Q: An arginine juts from a helix of the target, a DUF2635 domain-containing protein from an unclassified Bradyrhizobium, toward an antibody Fv.

The target sequence is: MKNVFVKPARDADGNPMLVRDPQTMTPLDPAGEWKPLSQFWSRRLRDADVIEAAASPATVIAPPASPAQPLG

The starting Fv is: VH: EVQLVESGGGVVQPGRSLRLSCAASGFTFSNNEMHWVRQAPGRGLEWVAVIYPLGGIIHYVDSVKGRFTISRDNSKNTLYLQMNSLRAEDTAVYFCASFIRLGGILEEYWGQGTLVTVSS VL: DIQMTQSPSSLSASVGDRVTITCRASQSISDDLNWYQQKPGKAPNLLIFAADSLQSGVPSRFSGSGSGTEFTLTISSLQPEDFAAYYCLQDNSYPYTFGQGTRLEIK

How do the two meet?

A: All structures and outcomes here are computed, not measured. Numbering runs sequentially along each chain, and "heavy" or "light" marks antibody residues. That arginine, target Arg46, lies in a helical stretch with Arg43 and Asp47. Light aspartates pair with the arginines, while heavy CDR-H2 rests against the target's Glu52 strand. Each variant is compared with the reference, the best design so far.

Q: How would heavy p.Leu54Asn change the interaction?

A: It is predicted to weaken it. Heavy Leu54 packs against target Glu52 and Ala53, with a backbone hydrogen bond to Glu52. Polar asparagine probably loses that packing, and the variant has no reliable pose.

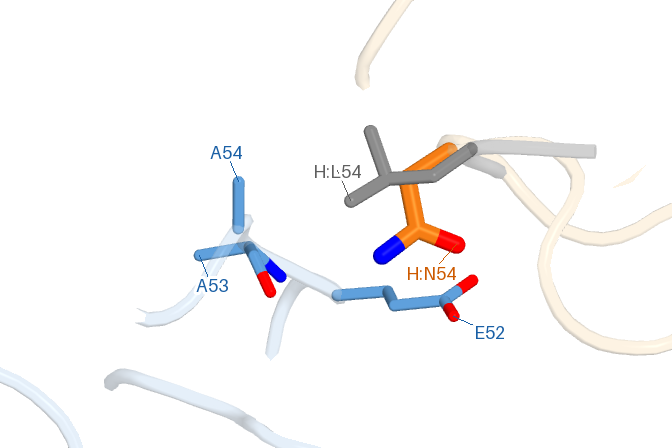
Heavy p.Leu54Asn overlaid on the reference pose near target Glu52, Ala53 and Ala54, with the old side chain gray, the new orange and the target blue. Dashes in these pictures mark polar contacts in a single prediction; the discussion ignores those that don't recur across predictions.

Q: Is heavy p.Pro53Tyr better, worse or a tie?

A: Worse, by prediction. Heavy Pro53 sits against target Glu52, whereas the tyrosine variant's placement is uncertain. Proline's compact, rigid ring may help shape CDR-H2.

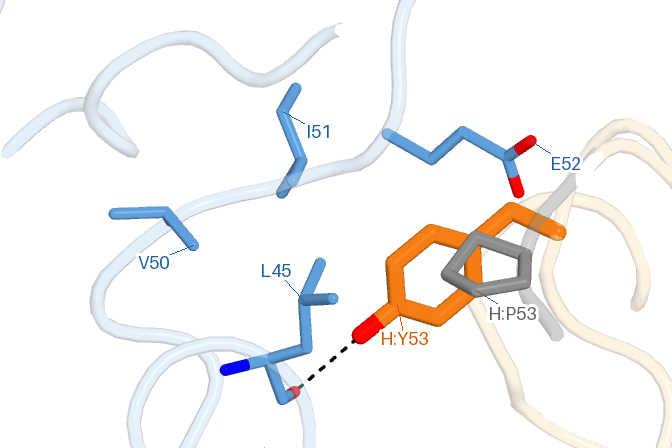
Heavy p.Pro53Tyr with target Leu45, Val50, Ile51 and Glu52.

Q: Does heavy p.Leu54Arg help or harm?

A: It harms predicted binding. Arginine could in principle pair with target Glu52, but no convincing complex emerges. As with asparagine, losing leucine's nonpolar fit is a plausible cause.

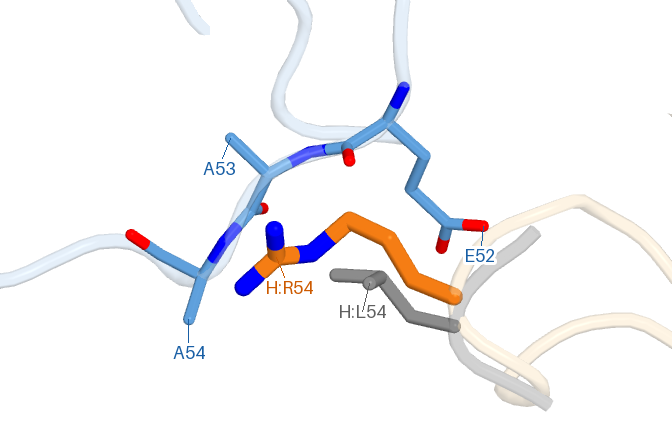
Heavy p.Leu54Arg overlaid on the reference pose beside target Glu52, Ala53 and Ala54.

Q: Should light p.Asp32Ser + p.Asn34Phe be avoided?

A: Yes, predicted binding drops. Light Asp32 forms a salt bridge with target Arg43, and light Asn34 grazes target Arg46. The variant removes a charge and adds bulk, and either could explain its unsettled pose.

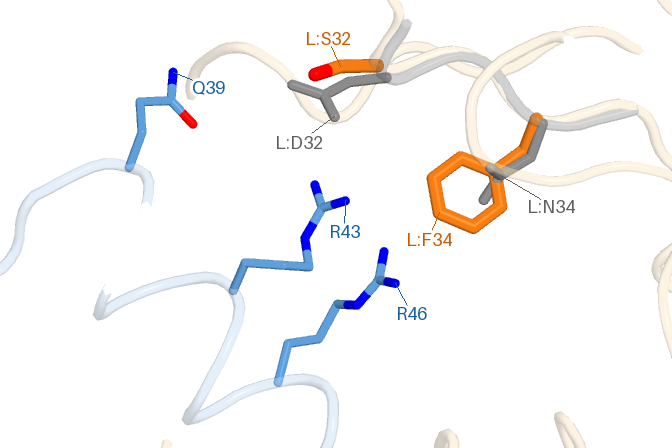
Light p.Asp32Ser + p.Asn34Phe overlaid on the reference pose near target Gln39, Arg43 and Arg46.

Q: Is heavy p.Tyr52Trp + light p.Asp32Asn likely to strengthen binding?

A: No, it is predicted to weaken it. Heavy Tyr52 lies against target Leu37 and Leu45, where tryptophan may be too large, and asparagine cannot keep the salt bridge to target Arg43. The new contacts are uncertain.

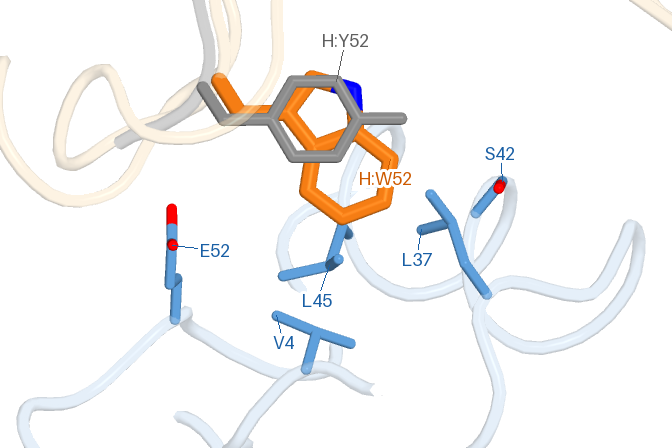
Heavy p.Tyr52Trp with target Val4, Leu37, Ser42, Leu45 and Glu52.

Q: Would heavy p.Asn32Glu + p.Tyr52Trp bind any differently from the reference?

A: Yes, more weakly in the prediction, with no dependable pose. Heavy Asn32 only brushes target Ala48, and glutamate adds charge there. Tryptophan recurs, which makes it a suspect, but it never appears alone.

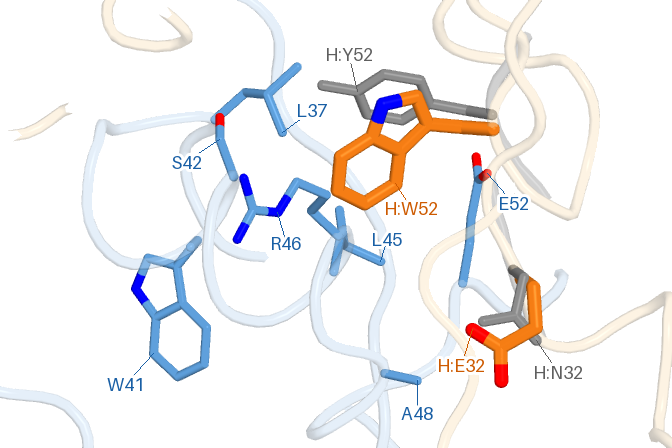
Heavy p.Asn32Glu + p.Tyr52Trp overlaid on the reference pose among target Leu37, Trp41, Ser42, Leu45, Arg46, Ala48 and Glu52.

Q: What would heavy p.Gly56Asp + light p.Tyr96Asp do to the interaction?

A: They are predicted to strengthen it, and this becomes the reference. Light Tyr96 hardly reaches target Arg46, but aspartate forms a salt bridge with it. Light Asp91 gains a backbone hydrogen bond to that arginine, while heavy Phe99 stops packing against it. Heavy position 56, previously without steady contact, now puts a negative charge near target Glu52. The salt bridge looks the likelier benefit, though the replacements come together.

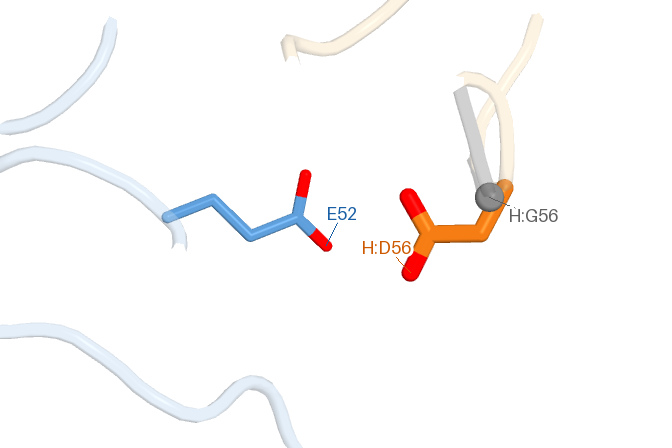
Heavy p.Gly56Asp beside target Glu52.

Q: Better, worse or a tie for heavy p.Asp56Asn?

A: Worse, as modelled. Asparagine removes the apparent repulsion with target Glu52, yet the pose becomes doubtful. The contacts do not explain this.

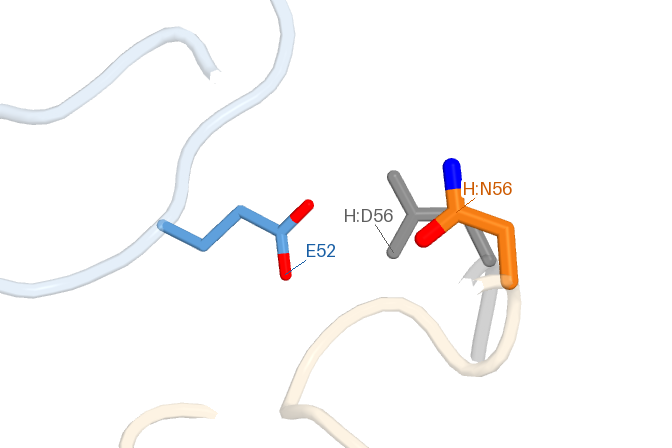
Heavy p.Asp56Asn beside target Glu52.

Q: Plainly, does heavy p.Gly103Ala help or harm?

A: It is expected to harm. Heavy Gly103 just skims target Ala12, and the alanine variant cannot be placed with confidence. CDR-H3 may need glycine's flexibility or small size here.

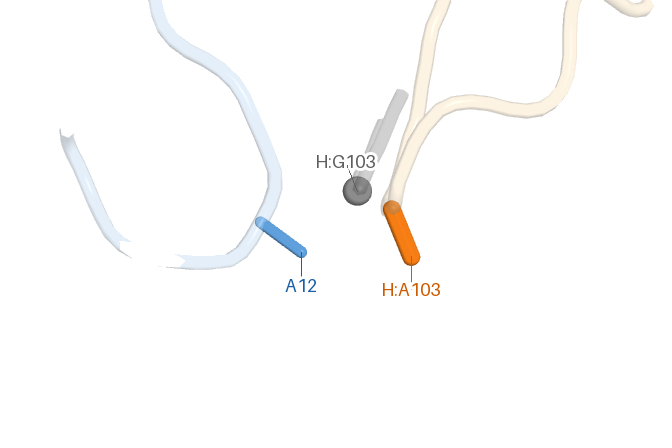
Heavy p.Gly103Ala overlaid on the reference pose near target Ala12.

Q: Is heavy p.Arg101Tyr one to avoid?

A: Yes, predicted binding falls sharply. Heavy Arg101 packs against target Met17 and Ala48, hydrogen-bonds to the backbone of Asp47 and Ala48, and forms a salt bridge with Asp49. Tyrosine presumably cannot reproduce that network, and no credible pose remains.

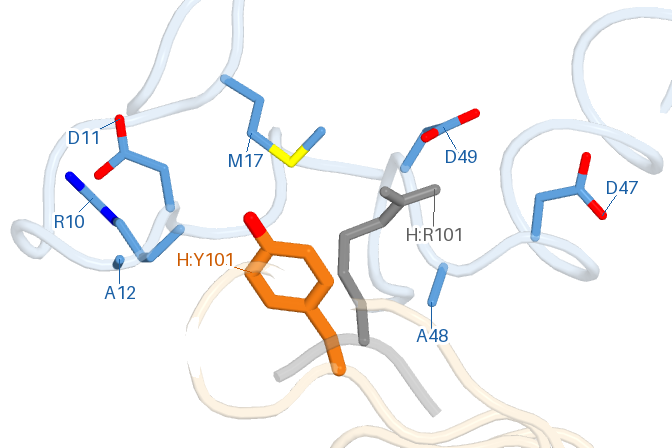
Heavy p.Arg101Tyr overlaid on the reference pose among target Arg10, Asp11, Ala12, Met17, Asp47, Ala48 and Asp49.

Q: Is heavy p.Glu33Asn + p.Tyr52Leu likely to strengthen binding?

A: Yes, the prediction improves, and both replacements join the reference. Heavy Glu33 packs against target Arg46, and heavy Tyr52 against target Leu37 and Leu45. Their successors touch only lightly, asparagine at Leu45 and Arg46, leucine at Leu45 and Glu52. Smaller side chains may ease crowding, but the contacts offer no clear explanation.

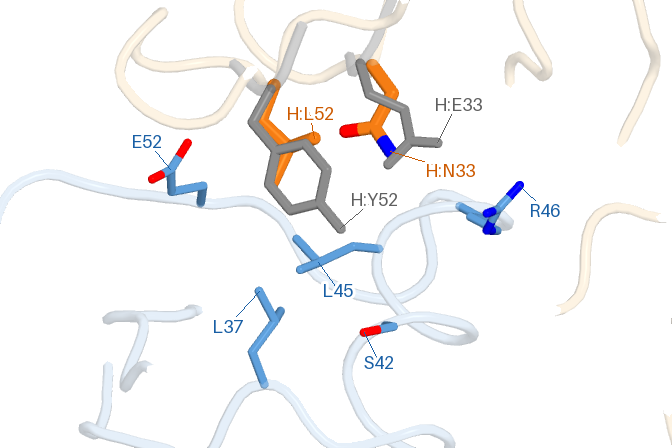
Heavy p.Glu33Asn + p.Tyr52Leu with target Leu37, Ser42, Leu45, Arg46 and Glu52.

Q: Would heavy p.Arg101Val + light p.Asp96Ala bind any differently?

A: Yes, far more weakly by prediction, and without a trustworthy pose. The replacements remove the charges that pair with target Asp49 and Arg46, respectively. This fits the earlier loss of heavy Arg101, but leaves light Asp96's share unknown.

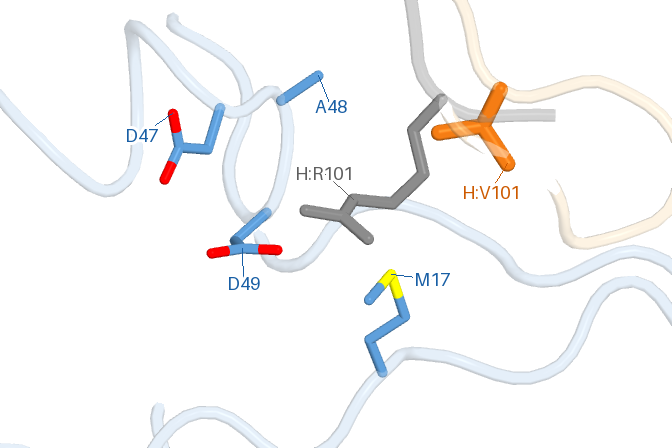
Heavy p.Arg101Val overlaid on the reference pose near target Met17, Asp47, Ala48 and Asp49.

Q: How would heavy p.Leu52Phe + p.Gly103Tyr affect the interaction?

A: They are predicted to weaken it. Both turn glancing contacts into packing, phenylalanine against target Leu37 and Leu45, tyrosine against target Ala12. More contact does not explain the decline, though earlier variants also hint that these positions dislike bulk.

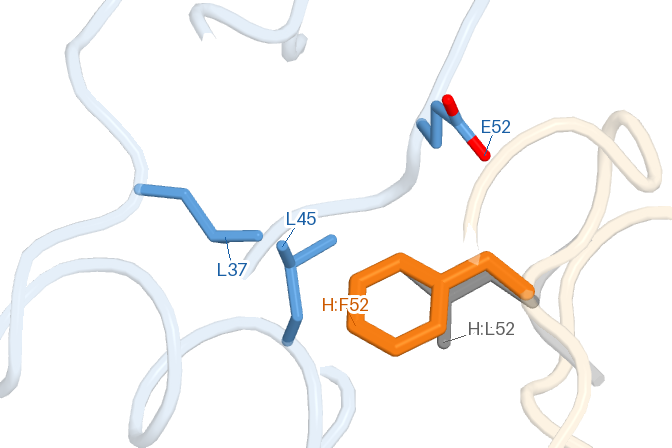
Heavy p.Leu52Phe with target Leu37, Leu45 and Glu52.

Q: Is heavy p.Leu106Thr + light p.Asp32Asn better, worse or a tie?

A: Far worse in the prediction, with the placement unresolved. Heavy Leu106 rests on target Asp47, which shorter threonine may not reach. Light Asp32 again loses its charge opposite target Arg43, though always alongside another replacement.

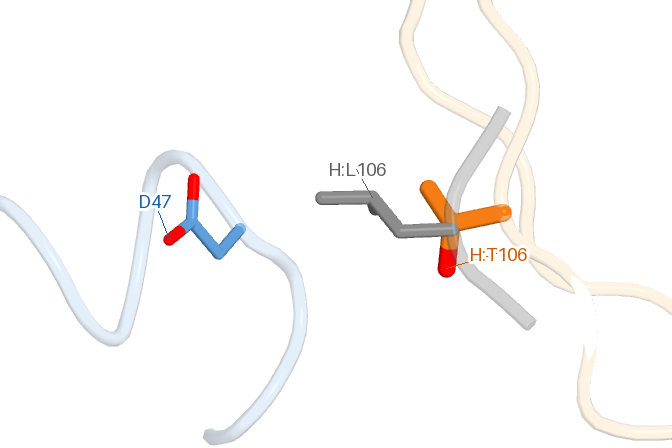
Heavy p.Leu106Thr overlaid on the reference pose beside target Asp47.

Q: Does heavy p.Leu54Tyr + p.Leu106Ile help or harm?

A: It greatly harms predicted binding. One leucine packs against target Glu52 and Ala53, the other against target Asp47, and no firm pose survives their replacement. Tyrosine is larger and isoleucine branches nearer the backbone, so shape may matter at either spot.

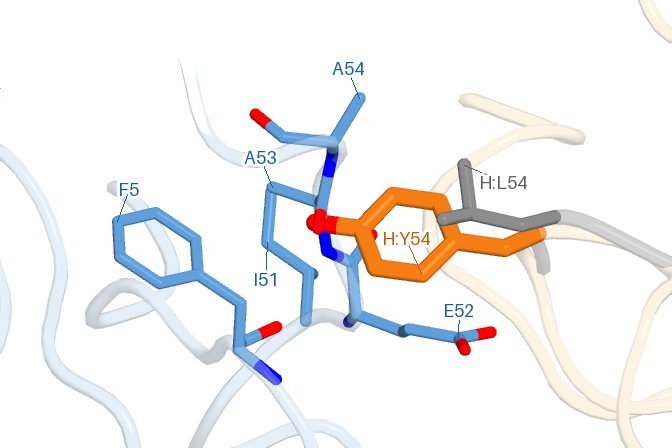
Heavy p.Leu54Tyr overlaid on the reference pose near target Phe5, Ile51, Glu52, Ala53 and Ala54.

Q: Should heavy p.Phe99Lys be avoided?

A: No, it boosts predicted binding greatly and becomes the reference. Heavy Phe99 only grazes target Arg46 and Ala48, whereas lysine forms a salt bridge with target Asp47. Heavy Asn33 also gains a hydrogen bond to the backbone of target Leu45. These gains apparently outweigh lysine's closeness to target Arg43 and two losses: heavy Arg101's packing on target Ala48 and light Asn92's hydrogen bond to target Gln39.

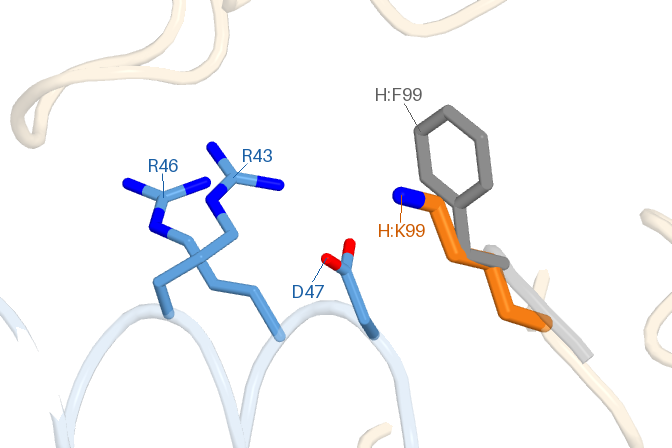
Heavy p.Phe99Lys with target Arg43, Arg46 and Asp47.

Q: Which design is best overall?

A: That one, carrying heavy p.Glu33Asn + p.Tyr52Leu + p.Gly56Asp + p.Phe99Lys + light p.Tyr96Asp. It is predicted to bind far better than the start, with a confidently modelled interface.

Its sequence is: VH: EVQLVESGGGVVQPGRSLRLSCAASGFTFSNNNMHWVRQAPGRGLEWVAVILPLGDIIHYVDSVKGRFTISRDNSKNTLYLQMNSLRAEDTAVYFCASKIRLGGILEEYWGQGTLVTVSS VL: DIQMTQSPSSLSASVGDRVTITCRASQSISDDLNWYQQKPGKAPNLLIFAADSLQSGVPSRFSGSGSGTEFTLTISSLQPEDFAAYYCLQDNSYPDTFGQGTRLEIK

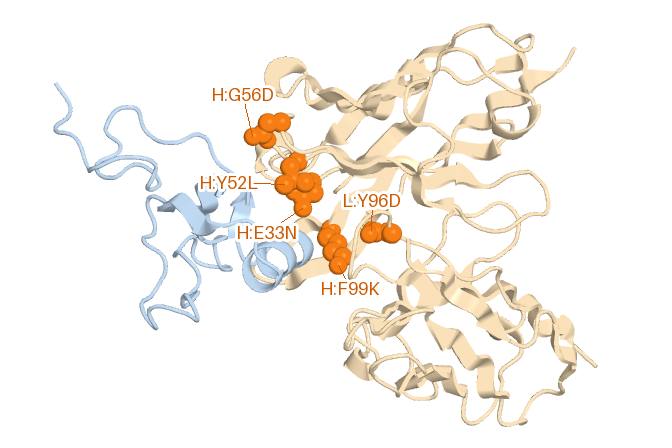
The final complex, with the target pale blue, the antibody pale orange and the side chains that differ from the start as orange spheres.

Q: What does this target want from a binder?

A: The predictions favor matching charges on both chains. Light Asp32 and Asp91 meet target Arg43, and light Asp96 meets target Arg46. Heavy Lys99 and Arg101 pair with target Asp47 and Asp49, and these two have the strongest support from single replacements.

Around those charges, the predictions favor a close fit: heavy Pro53 and Leu54 against the target's Glu52 strand, heavy Leu106 against target Asp47, and glycine at heavy 103. Heavy Asn33 and Leu52 are favored as a pair, and aspartate beats asparagine at heavy 56 despite the nearby like charge.

They argue against removing the paired charges, exchanging the leucines at heavy 54 and 106, or adding bulk at heavy 52, 53 and 103, although the evidence at 52 and 106 comes only from combined replacements.